# Substitutions in a minibinder against a DUF86 domain-containing protein

The target is an archaeal DUF86 domain-containing protein.

Target sequence: MSRLDRNRVDRLLTEIREAVAVVEGALAVEEESFLRDTRSIYAVRYAIVKIVEAAALIGSQILEAIYGVAPETYSEVFEQLGKRGVLSPNVSMSFKKLAGLRNILVHRYWSVDDSRVYREAKGNGLKTIKMFIDEIRRYVYERSG

Starting minibinder sequence: MTREEEFEALVREAAELLERLEGLGNQPRYERYAAAYRRIVRRGDTEALAYLADFLDFLVRNS

All structures, and the outcomes judged from their interfaces, are computed predictions rather than measurements.

## 1. Y51F/F55Y/N62Y

The first variant, Y51F/F55Y/N62Y, is expected to be a weaker binder than the starting design, which remains the incumbent. All three positions lie in binder helix 3. Originally, Y51 rests on target T73, F55 lies against target P71, E72, T73, Y74 and V77, and N62 touches target L57 while its backbone hydrogen-bonds to target R8. The variant cannot be placed reliably on the target, so its contacts offer no way to apportion the loss.

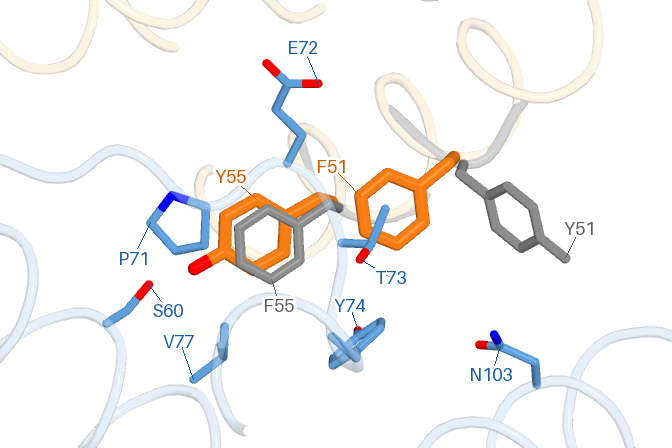
F55Y and Y51F are laid onto the incumbent's pose, with old side chains in gray, new ones in orange and target residues, including P71, T73 and Y74, in blue. These views use one predicted model apiece and draw its polar contacts as dashes; the text follows the consensus of the predictions, so the two can differ.

## 2. F55M/N62R

With F55M/N62R, the design is expected to be a weaker binder than the incumbent. Binder M55 leaves the patch occupied by the phenyl ring and meets target L57 and S60, while binder R62 lies against target R8, bringing positive charges together. The binder shifts: its R32 and Y33 engage target E64 and its I40 reaches target E72, but Y33 loses its hold on target P71. Either the missing ring or charge repulsion could contribute.

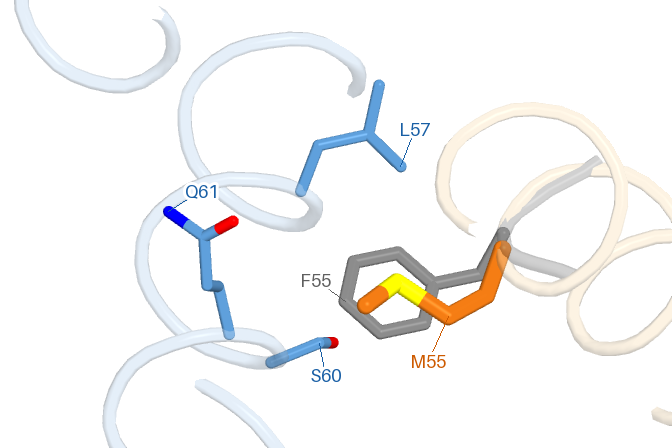
F55M is shown near target L57, S60 and Q61, with the incumbent laid onto the new pose.

## 3. R39F/Y51K/F55Y

A much weaker binder is expected from R39F/Y51K/F55Y. In the incumbent, R39 of helix 2 forms a salt bridge with target E72, which phenylalanine cannot do. Y51K places a charge beside target T73, and F55Y adds a hydroxyl to a closely surrounded ring. No dependable pose emerges. Because variant 1 shares F55Y, the hydroxyl may be poorly accommodated, although neither variant isolates it.

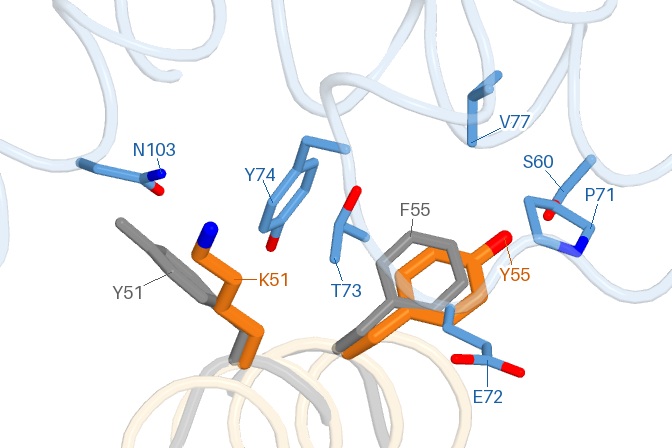
F55Y and Y51K are superimposed on the incumbent's pose, near target P71 to Y74, V77 and N103.

## 4. Y33W/F55K/R61Y

Y33W/F55K/R61Y is expected to bind far more weakly than the incumbent. Before substitution, binder Y33 in helix 2 contacts target A70 and P71 and hydrogen-bonds to the P71 backbone, while binder R61 in helix 3 sits near target R102. The new contacts are uncertain. F55K is a plausible liability, since it puts a charged amine where an aromatic ring met proline, tyrosine and valine, but the other substitutions may also matter.

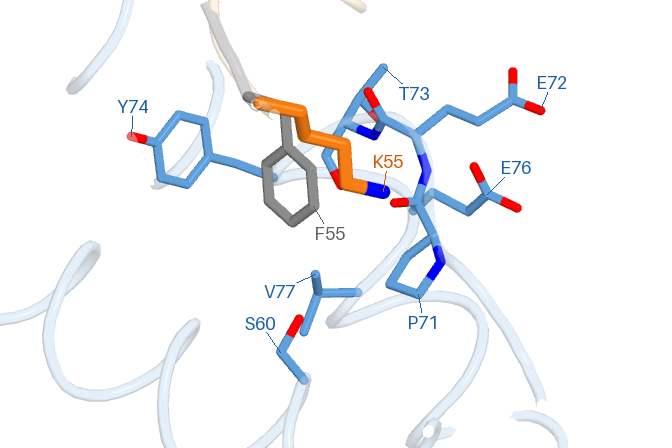
F55K is laid onto the incumbent's pose among target residues including P71, Y74, E76 and V77.

## 5. F58K

The single substitution F58K is expected to give a much weaker binder. F58, about one turn beyond F55 in binder helix 3, nestles against target E53, A56, L57 and Y74. With lysine there, the prediction no longer settles on a credible complex. Although target E53 offers a possible charge partner, this site appears to need a broad nonpolar surface against its alanine, leucine and tyrosine.

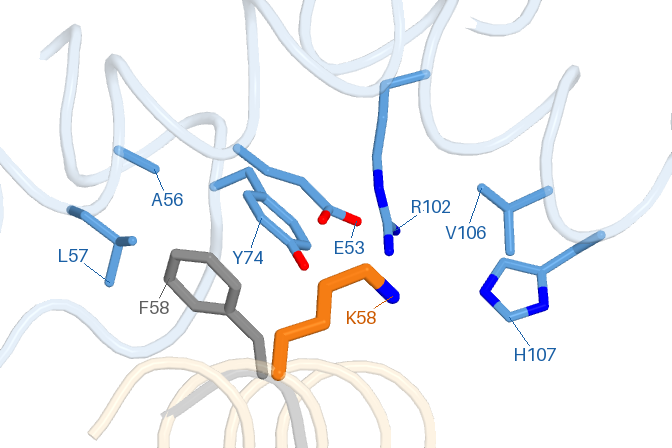
F58K is overlaid on the incumbent's pose beside target E53, A56, L57, Y74 and R102.

## 6. V11I/F55K/N62R

Relative to the incumbent, V11I/F55K/N62R is expected to be a far weaker binder. V11, in binder helix 1, has no persistent contact with the target, and the variant's placement is unresolved. The other two substitutions repeat earlier concerns: lysine replaces the ring at binder position 55, and arginine is introduced near target R8. Both variants containing F55K fare very poorly, consistent with a cost for burying charge there.

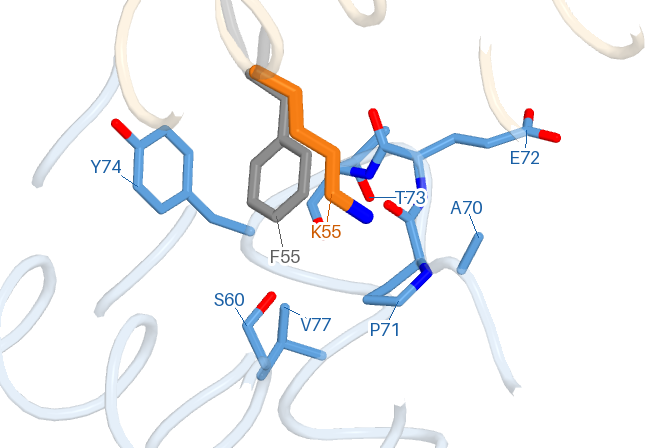
F55K is shown on the incumbent's pose with target S60, A70 to Y74 and V77.

## 7. R29N/R32L

R29N/R32L yields a design that is expected to be a weaker binder. In the incumbent, loop residue R29 lies against target E64, and R32 of helix 2 touches target A70. Both replacements are shorter and uncharged, and the variant has no reliable pose. Reduced reach or loss of positive charge near the acidic E64 may be responsible.

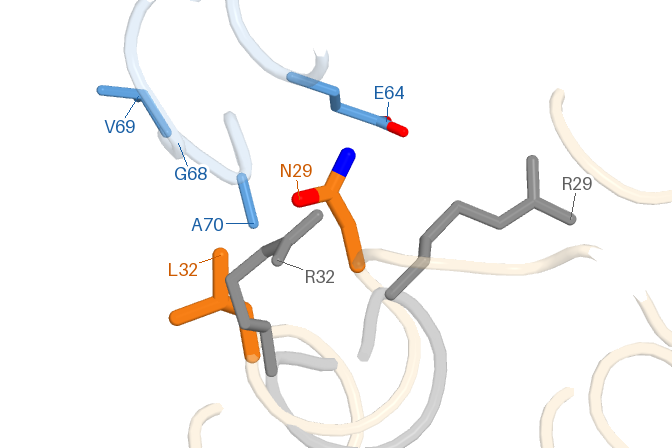
R32L and R29N are laid onto the incumbent's pose next to target E64, G68, V69 and A70.

## 8. L59A/R61K

The helix 3 pair L59A/R61K is expected to make a much weaker binder. Binder L59 only grazes target S60, and lysine at binder position 61 preserves the positive charge that lay near target R102. These contacts do not explain so large a loss, and the variant's own are uncertain. Leucine might help support the binder's fold, but that possibility is untested.

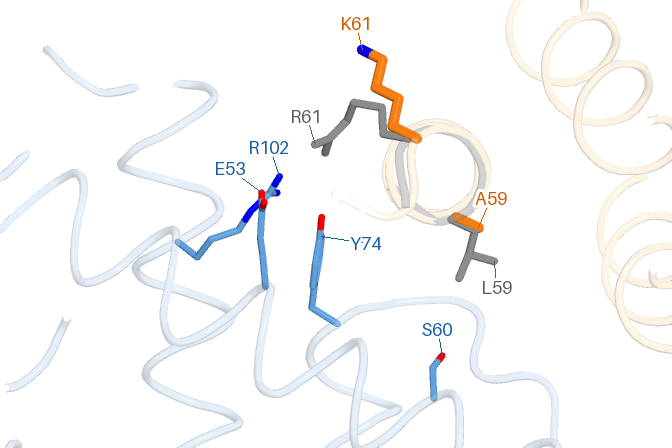
R61K and L59A are superimposed on the incumbent's pose with target E53, S60, Y74 and R102.

## 9. R61Y

On its own, R61Y is expected to produce a weaker binder. It removes a positive charge from the vicinity of target R102, but the tyrosine finds no lasting contact, and the binder moves much as in variant 2. Binder R32 trades target A70 for a salt bridge with target E64, binder I40 and R43 engage target E72, and binder Y33 loses its packing and hydrogen bond with target P71. Relieving an apparent repulsion does not seem to compensate for this rearrangement.

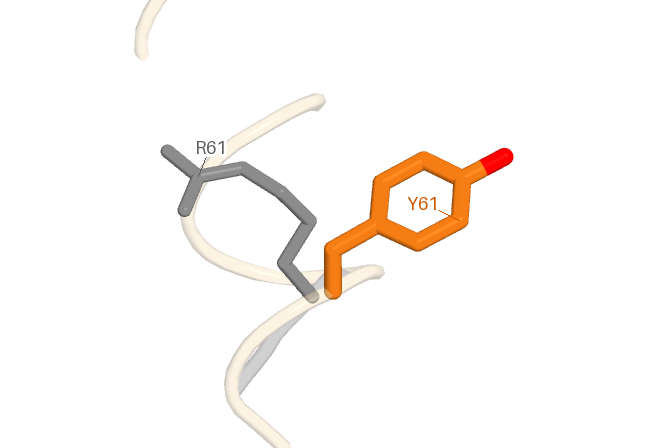
R61Y is shown with the incumbent laid onto the new pose and no target residue close enough to draw.

## 10. F55M/F58W

Replacing both interface phenylalanines, in F55M/F58W, is expected to leave a weaker binder. Binder M55 contacts only target L57. The bulkier binder W58 keeps L57 but exchanges target E53, A56 and Y74 for R8 and Q61. The pose shifts, again gaining salt bridges to target E64 and E72 while separating binder Y33 from target P71. This recurring pattern suggests that those salt bridges are a poor exchange for the original aromatic fit.

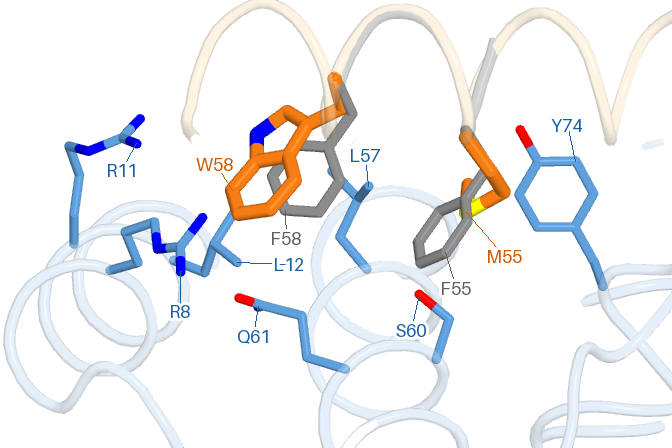
F58W and F55M are shown near target R8, L57, Q61 and Y74, with the incumbent laid onto the new pose.

## 11. E22R/R43N

E22R/R43N is expected to be a stronger binder than the starting design and becomes the incumbent. Neither binder position 22, in helix 1, nor position 43, in helix 2, contacts the target consistently before or after, so direct contacts do not explain the gain. Binder R43 pairs with target E72 in the shifted poses of variants 9 and 10, and removing it might disfavor that arrangement. Its effect cannot be separated from that of E22R.

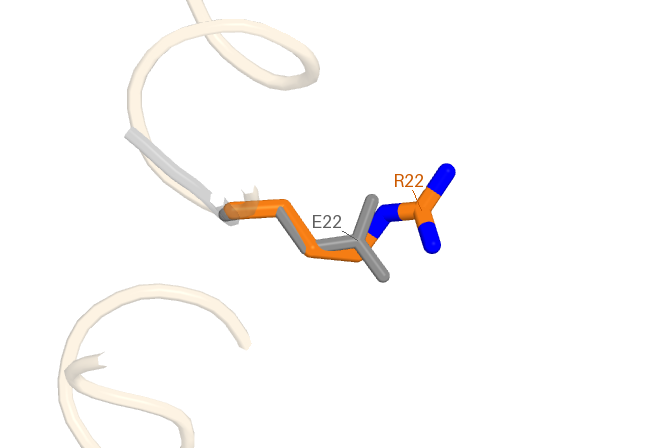
E22R is shown with no target residue near enough to draw.

## 12. Y51K

Adding Y51K gives what is expected to be a stronger binder, and the substitution is carried forward. Like the tyrosine it replaces, binder K51 rests on target T73, and no new salt bridge appears to account for the improvement. Its methylene chain may supply enough packing while its charge suits the neighborhood of target E72. The result suggests that Y51K was not the main problem in variant 3, although the background differs.

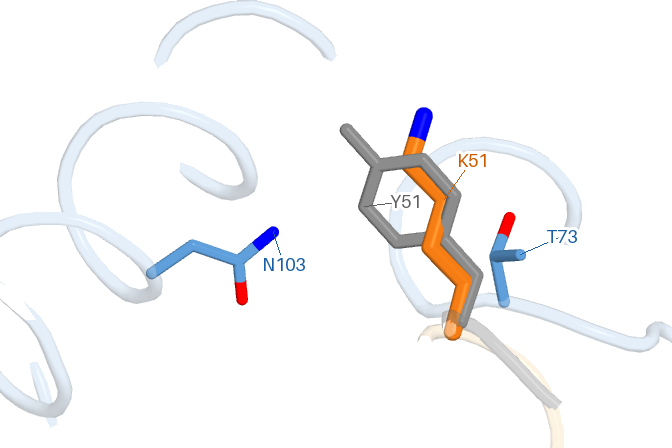
Y51K is shown beside target T73 and N103.

## 13. Q27R/Y33W/I40K

A stronger binder is expected from Q27R/Y33W/I40K, which replaces the incumbent. In the binder loop, Q27 had no stable target contact, whereas R27 lies against target E64 and forms a salt bridge with it. Binder R29 gives up E64 and moves to target G68. In helix 2, K40 turns the marginal contact of I40 with target E72 into a salt bridge.

Binder W33 now lies against target E64 and A70, rather than A70 and P71, yet retains the hydrogen bond to the P71 backbone. Unlike the shifted variants, this one thus gains charge pairs while preserving that bond. This may underlie the improvement, though no single substitution can be credited.

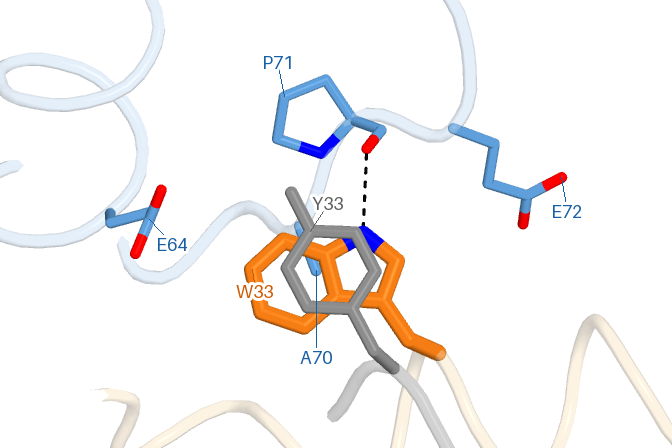
Y33W is shown with target E64, A70, P71 and E72.

## 14. F55L

With F55L, the design is expected to be a far weaker binder than the incumbent. Leucine keeps contact with target E72, T73 and Y74 but no longer reaches P71 or V77. Elsewhere, binder R29 takes target E64 back from binder R27, and binder W33 gains packing against target P71. This isolated substitution indicates that hydrophobicity alone is insufficient at position 55, where the length and flat face of the phenyl ring probably matter.

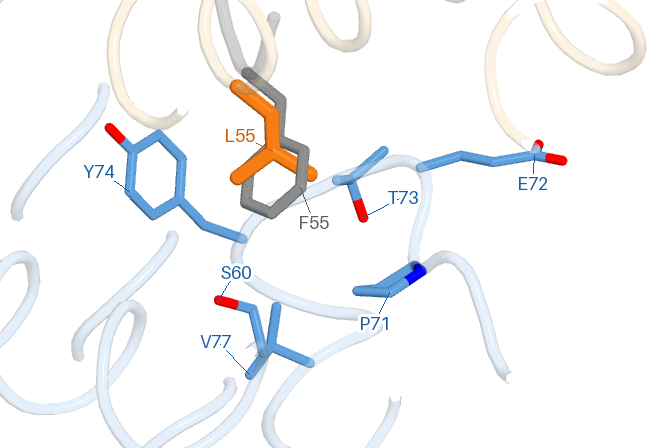
F55L is shown against target S60, P71 to Y74 and V77.

## 15. R39T

R39T is expected to be about as strong a binder as the incumbent, which is retained. The short threonine loses the salt bridge to target E72 and makes no regular contact in its place. Binder K40 also pairs with E72, which may make the arginine dispensable in this background.

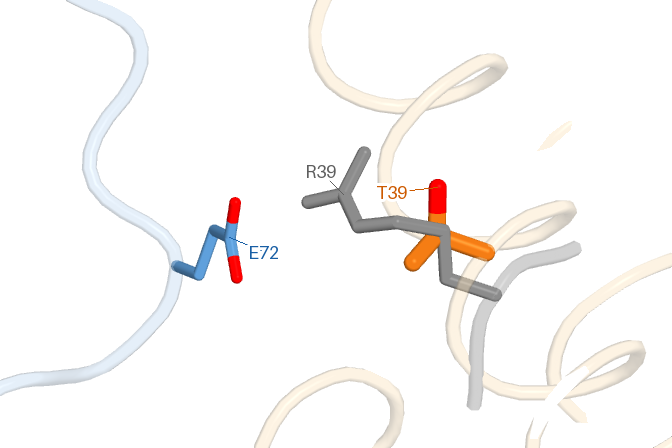
R39T is shown next to target E72.

## 16. R27W/F55S/R61M

The combination R27W/F55S/R61M is expected to be a much weaker binder than the incumbent. The binder adopts a different pose, in which W27 loses the arginine's interactions with target E64 and the small S55 only brushes target E72 and T73. Binder M61 settles against target E53, L57 and Y74, the surface that F58 occupies in the incumbent. Loss of the ring at position 55 plausibly contributes, as may the missing salt bridge.

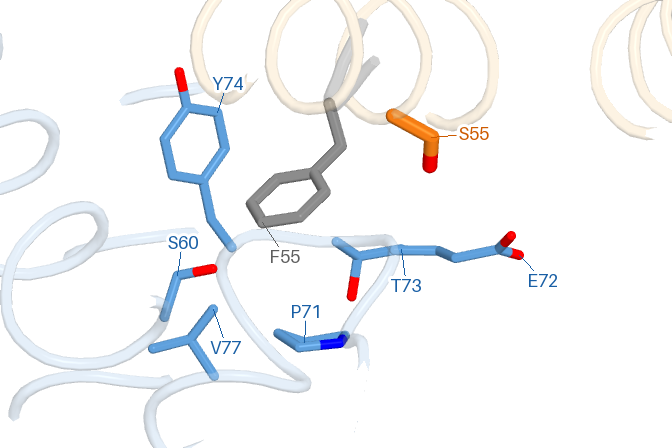
F55S is shown with target S60, P71 to Y74 and V77.

## Final design and target preferences

The best design is variant 13, which carries E22R/Q27R/Y33W/I40K/R43N/Y51K. It is expected to be a much stronger binder than the starting design, and its interface is predicted with confidence.

Final sequence: MTREEEFEALVREAAELLERLRGLGNRPRYERWAAAYRRKVRNGDTEALAKLADFLDFLVRNS

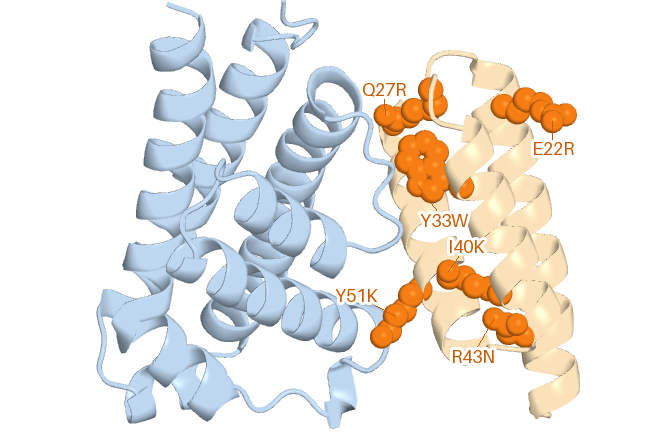
The final complex is shown with the target in pale blue, the binder in pale orange and side chains that differ from the start as orange spheres.

The predictions favor a core of two phenylalanines on binder helix 3: F55 against target P71 to Y74 and V77, and F58 against target E53, A56, L57 and Y74. Every variant altering either is expected to bind more weakly, with F55L and F58K providing the direct evidence. Nearby, binder D54 pairs with target R102 and hydrogen-bonds to target H107, although its importance is untested.

Around this core, the predictions favor basic side chains facing the target's acids, with binder R27 at target E64 and binder K40 at target E72, together with an aromatic residue at binder position 33 that hydrogen-bonds to the target P71 backbone. On the binder, lysine is preferred over tyrosine at position 51, R22 and N43 help as a pair, and position 39 tolerates threonine when K40 is present.

The predictions disfavor R61Y and, as combinations, R29N/R32L and L59A/R61K. Above all, they favor keeping both phenyl rings, avoiding smaller, polar or charged replacements for them, and adding peripheral salt bridges only where the original pose is preserved.